Researcher: A glutamate juts from one helix of our target, a terpene synthase from Chitinophaga, right beside a patch of hydrophobic side chains. The binder is a nanobody, numbered sequentially like the target.

Target: MATDSLDITANIPLSDEVFSDEKVQRITQICRNTICFANDLFSLGKEMAHSHLGAEFNLVTILVRERDLSIESAIYEAVAIHDQSVENFIKISEQIYRFDEKTNRLLEKYVAAMGFLMKGNIDWSTKDIIRYPHI

Starting nanobody: QVQLVESGGGLVQPGGSLRLSCAASGFTIRSADMYWVRQAPGKGPEWLSHMEAFLGDTKYTDSVKGRFTISRDNAKNTLYLQMNSLKPDDTAVYYCVAIRVLHIGSEYWGQGTQVTVSS

A model of the two together, with the target as the first chain:
Amino acid sequence: MATDSLDITANIPLSDEVFSDEKVQRITQICRNTICFANDLFSLGKEMAHSHLGAEFNLVTILVRERDLSIESAIYEAVAIHDQSVENFIKISEQIYRFDEKTNRLLEKYVAAMGFLMKGNIDWSTKDIIRYPHI
Amino acid sequence: QVQLVESGGGLVQPGGSLRLSCAASGFTIRSADMYWVRQAPGKGPEWLSHMEAFLGDTKYTDSVKGRFTISRDNAKNTLYLQMNSLKPDDTAVYYCVAIRVLHIGSEYWGQGTQVTVSS
């Protein structure tokens, strides 16, 4: 998954009990989904120009096809989907500090690491766009 | 819907202190990179201090390090700048800036608050 590919959260030693918590699992999956939504938004130009296969499974392309939207309207909707996922991550992440003090400190670092993964993915993607402004 | 409102500026004598506040609405400051920026007349903006999203690590430019302290109260969704040992060179409009680092296209500026350090 996207969090596995960046390995930033692998160094935070959550116990199996804590990692299995329903809300901890939910924010972990939201982080993965959010990265996928961002990737679809930032890679659209490359996928349209360099690979048709990627474009077929891109969220924006799917919105154009399934909802009969212009490319511009589909981009706005994909941004809304991405940003709603971010809001859910933030909201649920505030609800996980129900363990002992040591565990809650580890969870603060876990939430921050997922935040850095999502931020770093955006920063990396916009850096690529800057390097290829006419794609 | 996103709004930043600065307050606490004013006229103060050299050596004095002020505390600036930035009340945020429409987003959670815990999840944003927060900055204080000032702009003196005829000069470009100077980025003074940074509070990093989530863990709240802080950084300062050399000109204010040791004199200014950035802090936040996540329960009140408010950012602060404690300014001590003020100098005439600190005279500027002070802005609160938020970058919602997880959202796309998400840089926001407040209206600014005037700080004047003068005898």
């Amino acid at each position: 998954m996207a969090t596995d590919s960046l390995d930033i959260t692998a160094n935070i030693p959550l116990s199996d009990e804590v990692f299995s918590d329903e809300k901890v699992q939910r924010i972990t999956q939201i982080c993965r989904n959010t990265i996928c939504f961002a990737n679809d938004l930032f890679s659209l130009g490359k996928e349209m120009a360099h690979s048709h296969l990627g474009a077929e499974f891109n969220l924006v392309t799917i919105l154009v096809r399934e909802r009969d939207l212009s490319i511009e309207s589909a981009i706005y909707e994909a941004v809304a989907i991405h940003d709603q996922s971010v809001e859910n991550f933030i909201k649920i992440s505030e609800q996980i500090y129900r363990f002992d003090e040591k565990t809650n400190r580890l969870l603060e670092k876990y939430v921050a690491a997922m935040g850095f993964l999502m931020k770093g993915n955006i920063d990396w993607s916009t850096k690529d766009i800057i390097r290829y402004p006419h794609i | 819907q996103v709004q930043l409102v600065e307050s606490g500026g004013g006229l103060v004598q050299p050596g004095g202190s002020l505390r600036l506040s930035c009340a945020a609405s429409g987003f959670t400051i815990r999840s944003a990179d927060m900055y204080w920026v000032r702009q003196a007349p005829g000069k470009g903006p100077e980025w003074l201090s940074h509070m990093e999203a989530f863990l709240g690590d802080t950084k300062y430019t050399d000109s204010v390090k040791g004199r200014f302290t950035i802090s936040r109260d996540n329960a009140k969704n408010t950012l602060y700048l404690q300014m001590n040992s003020l100098k005439p060179d600190d005279t500027a409009v002070y802005y609160c800036v938020a970058i919602r680092v997880l959202h796309i296209g998400s840089e926001y500026w407040g209206q600014g608050t005037q700080v004047t350090v003068s005898s």

Modeller: That is the target's E87, which faces the binder's CDR3. Every structure and binding effect here is computed rather than measured.

Researcher: Take the binder's R100S, in CDR3: keep or toss, going by predicted binding?

Modeller: Toss; predicted binding worsens sharply. R100 forms a salt bridge with the target's E87. Serine is short and uncharged, and the candidate has no reliable docking position, which suggests that charge pair helps anchor the loop.

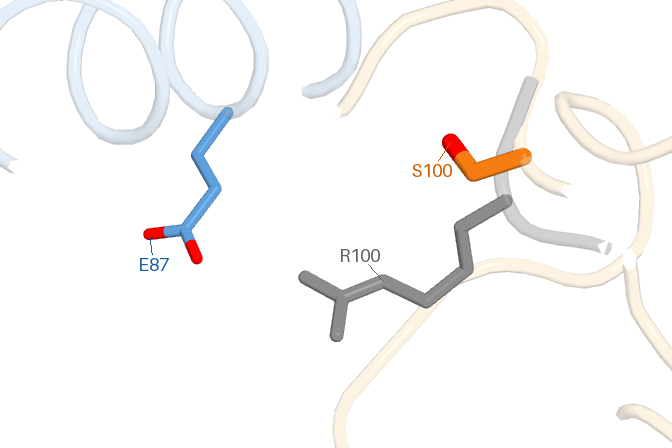
R100S beside the target's E87, with the old side chain gray, the new one orange and target residues blue. Throughout, dashed lines are the polar contacts of just the one model drawn; the discussion ignores those that don't recur across predictions.

Researcher: So if I introduce R30G in CDR1, does predicted binding go down?

Modeller: Yes, it drops steeply. R30 hydrogen-bonds to the target's Y97, and with glycine the binder's placement becomes uncertain. Losing the side chain removes that bond and may also loosen the loop.

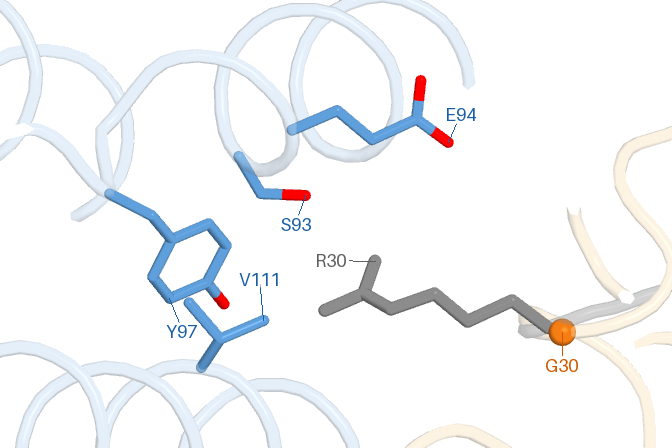
R30G laid onto the earlier pose, near the target's S93, E94, Y97 and V111.

Researcher: How would you describe the expected impact of H103K, in CDR3?

Modeller: Strongly negative, most likely. H103 rests against the target's D83 and V86 and hydrogen-bonds to E87. Lysine might seem suited to those acids, yet no dependable pose emerges. A positive charge alone is apparently not what this spot needs.

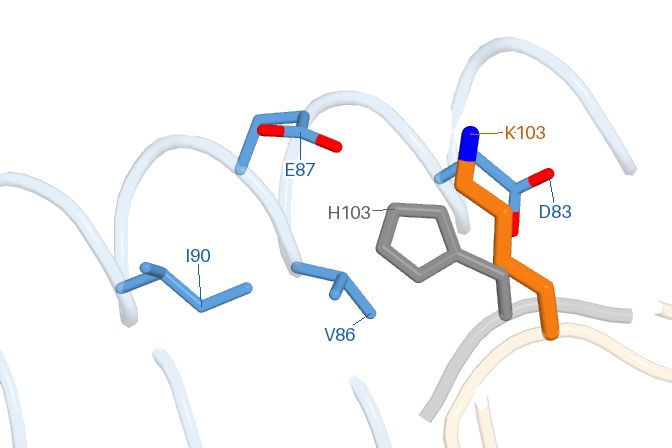
H103K laid onto the earlier pose, near the target's D83, V86 and E87.

Researcher: Next door, does L102F retain less predicted affinity than the best design so far?

Modeller: Yes, it retains less. L102 nestles among the target's V86, F89, G115, M118 and K119. Phenylalanine is also hydrophobic, but leaves the binding position unclear. Its rigid ring may be too bulky there.

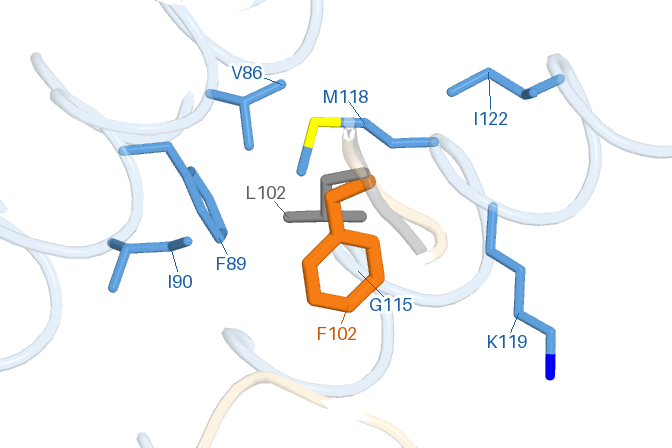
L102F among the target's V86, F89, G115, M118 and K119.

Researcher: Quick sanity check on L102Q: gain, loss, or wash?

Modeller: A large predicted loss. Glutamine is close to leucine in size, but brings a polar amide to a largely nonpolar hollow, and the complex cannot be placed with confidence. Burying an amide without partners is probably the cost.

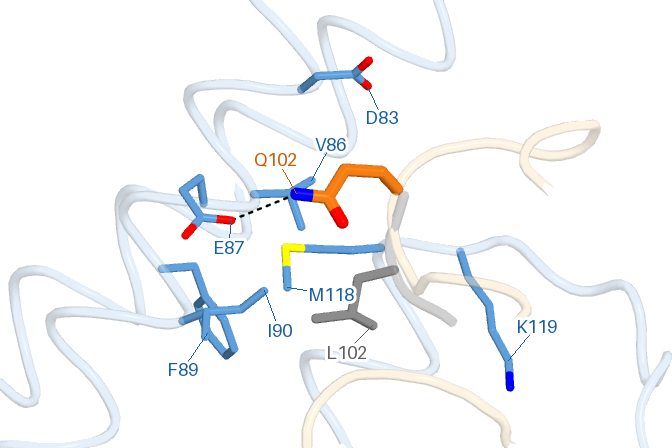
L102Q near the target's V86, F89, M118 and K119.

Researcher: Does L102E give better predicted affinity than the best design so far?

Modeller: No, far poorer, again without a trustworthy pose. Glutamate would have to shed water to take leucine's place against the target's V86 and F89, and nearby D83 and E87 could repel it.

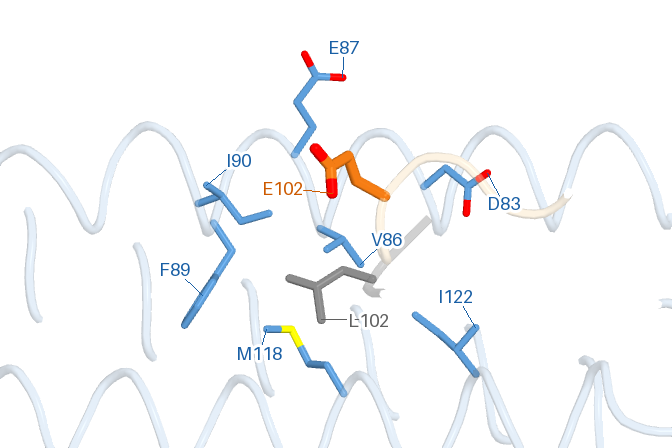
L102E near the target's D83, V86, E87 and F89.

Researcher: And the opposite charge, L102R: keep or toss?

Modeller: Toss; modelled binding is far worse, and the docking is unresolved. Arginine is long and charged where leucine makes compact, oily contacts. Together these replacements suggest that polarity costs more here than an extra ring does. The starting design remains the best so far.

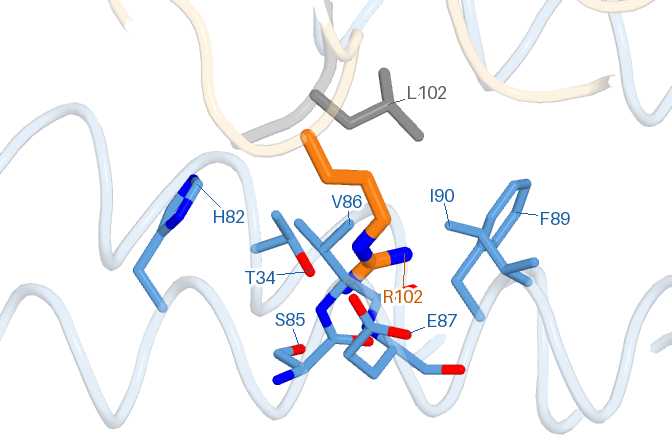
L102R laid onto the earlier pose, near the target's H82, V86, E87 and F89.

Researcher: If I introduce T28R in CDR1, does predicted binding go down?

Modeller: No, it goes up. T28 only grazes the target's I90 and E94. Arginine lies against I90 and forms a salt bridge with E94, so its length and charge both seem useful. This candidate becomes the best design so far, and R28 carries forward.

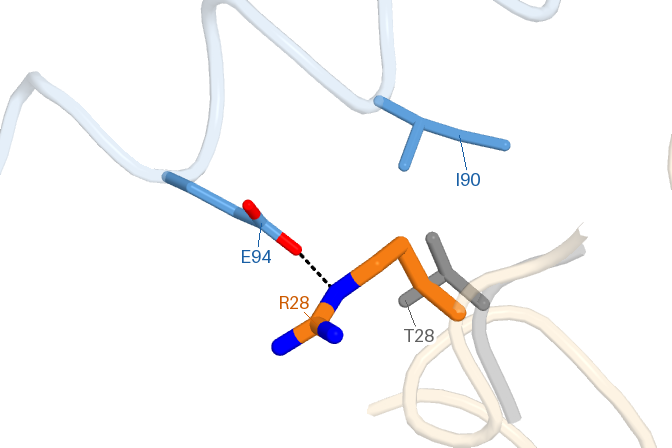
T28R beside the target's I90 and E94.

Researcher: What impact would you expect from R30K?

Modeller: Negative, most likely. In the current design, R30 hydrogen-bonds to the target's S93 and Y97, whereas lysine merely brushes Y97 and E108. The charge is preserved, so arginine's reach and broad hydrogen-bonding tip probably matter, consistent with the glycine result.

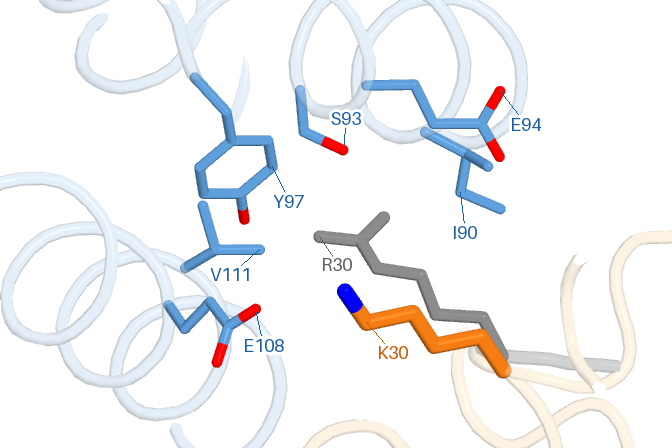
R30K near the target's S93, Y97 and E108.

Researcher: Does H103L retain less predicted affinity than the best design so far?

Modeller: No, it holds more, and the pose shifts. Histidine's contacts with the target's V86 and E87 give way to leucine sitting against F42, V79, H82 and I122, with a backbone hydrogen bond to D83. That mostly nonpolar cluster plausibly suits an aliphatic side chain.

Elsewhere, the binder's R30 trades its bond to S93 for one to the E108 backbone and leans on V111, while the binder's D33 meets K119. The binder's F54 loses touch with V111, and L102 with F89. The gain may therefore reflect the whole rearrangement. This is now the best design so far, carrying R28 and L103.

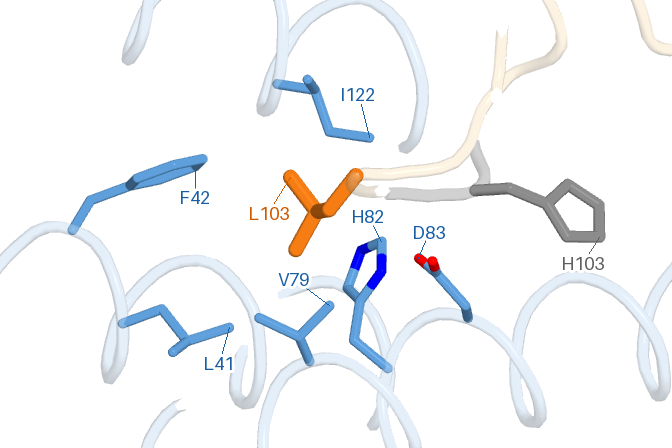
H103L with the old binder laid onto the new pose, near the target's F42, V79, H82, D83 and I122.

Researcher: Quick check on F54A, in CDR2: gain, loss, or wash?

Modeller: A heavy predicted loss. F54 covers the target's A112 and G115, whose tiny size leaves room for a ring against the helix. Alanine presumably leaves that space empty, and no convincing pose is found.

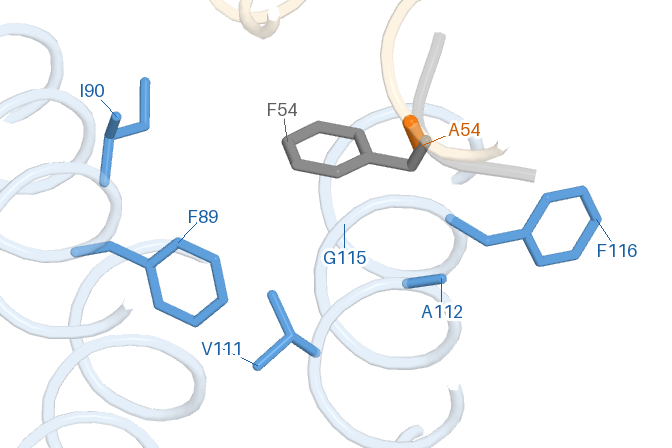
F54A near the target's V111, A112, G115 and F116.

Researcher: Does F54H offer better predicted affinity than the best design so far?

Modeller: No, much poorer, with the binder's position in doubt. Histidine keeps a flat ring, but a smaller, polar one, and the target's A112 and G115 offer its nitrogens no side-chain partners.

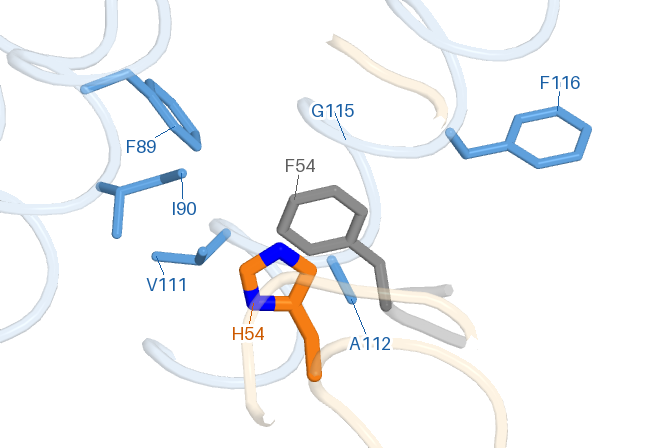
F54H near the target's V111, A112, G115 and F116.

Researcher: F54V, then: keep or toss?

Modeller: Toss; predicted binding falls a long way, and this candidate also lacks a settled pose. Valine is nonpolar but probably too short to cover the target's A112 and G115. The position seems to need both size and hydrophobicity.

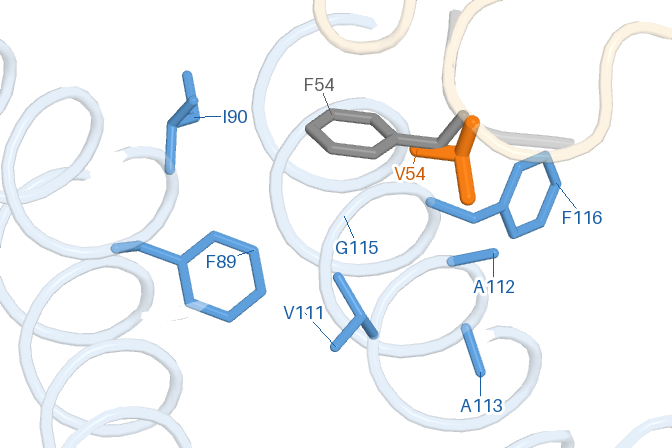
F54V laid onto the earlier pose, near the target's V111, A112 and G115.

Researcher: If I introduce R100T, does predicted binding go down?

Modeller: Yes, it drops sharply. The salt bridge to the target's E87 disappears, and threonine makes no lasting contact. The binder's R30 also swaps the E108 backbone and V111 for S93, and R28 no longer lies against E94. New contacts from the binder's F54 to V111 and L55 to E108 do not compensate. As with serine, a short neutral side chain appears unable to stand in for arginine.

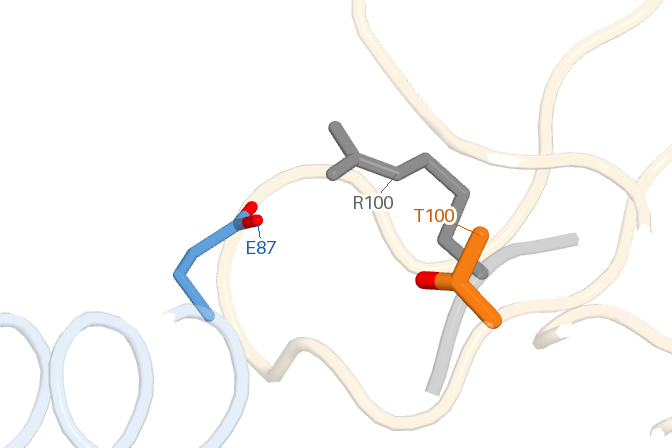
R100T beside the target's E87.

Researcher: How would you describe the expected impact of I104V, in CDR3?

Modeller: Negligible, most likely. I104 touches the target's Y76 and V79, and its backbone hydrogen-bonds to D83. Valine gives up Y76 but keeps the rest, so that contact seems dispensable. With no clear gain, I104 stays.

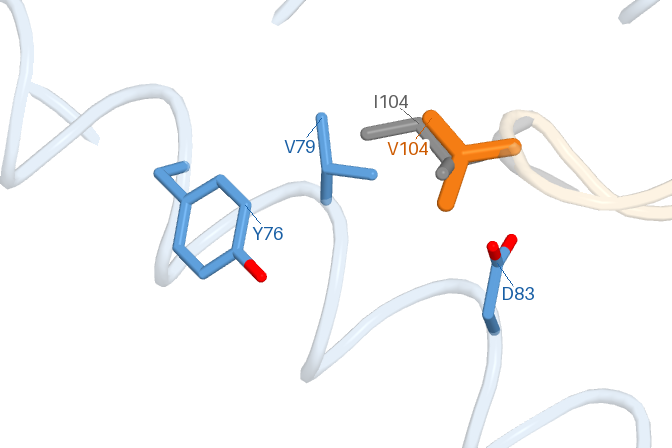
I104V near the target's Y76, V79 and D83.

Researcher: Does L103Y retain less predicted affinity than the best design so far?

Modeller: Yes, far less. The pose shifts, and tyrosine leaves the target's F42, V79, H82 and I122 to sit much as histidine did, against D83 and V86 with a hydrogen bond to E87. The binder's R30 loses the E108 backbone and V111, and D33 loses K119, though a few other contacts form. Tyrosine may be too large and polar for leucine's niche, but the contacts alone don't explain so large a drop.

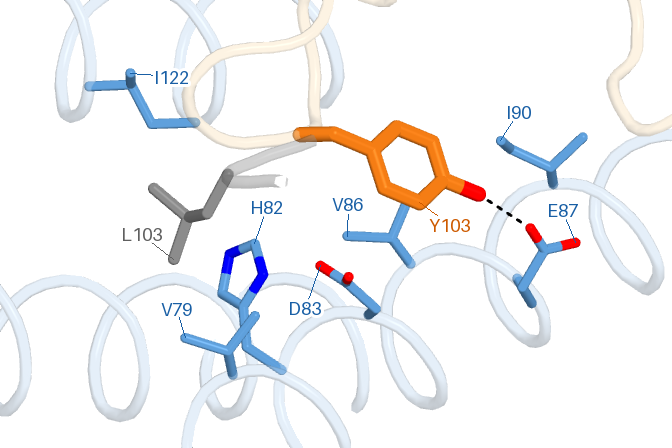
L103Y near the target's V79, H82, D83, V86, E87 and I122.

Researcher: Which design comes out best overall?

Modeller: The one with T28R and H103L. It is predicted to bind far better than the start, with moderate confidence in the modelled interface.

Final nanobody: QVQLVESGGGLVQPGGSLRLSCAASGFRIRSADMYWVRQAPGKGPEWLSHMEAFLGDTKYTDSVKGRFTISRDNAKNTLYLQMNSLKPDDTAVYYCVAIRVLLIGSEYWGQGTQVTVSS

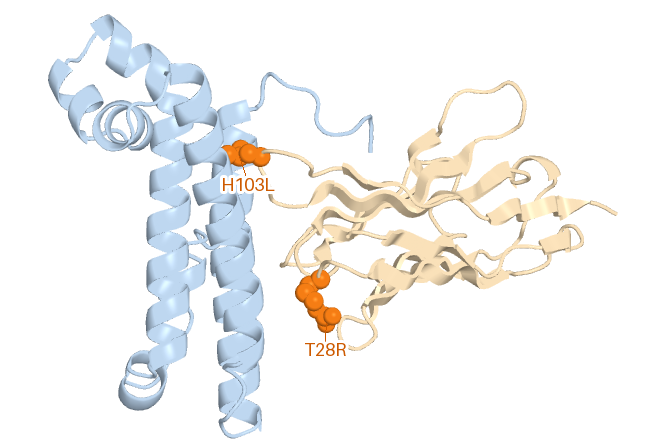
The final complex, with the target pale blue, the binder pale orange and side chains that differ from the start as orange spheres.

Researcher: So what does this target want from a binder?

Modeller: The predictions favor arginines at binder positions 28 and 100, pairing with the target's E94 and E87, and another at 30 for hydrogen bonding. They favor a large nonpolar ring at 54, over the target's A112 and G115, and leucines at 102, against V86, and 103, against F42, V79, H82 and I122. Position 104 accepts isoleucine or valine, with its backbone bonded to the target's D83.

They argue against shortening the arginines at 30 and 100, a smaller or polar residue at 54, polar or bulkier residues at 102, and lysine or tyrosine at 103.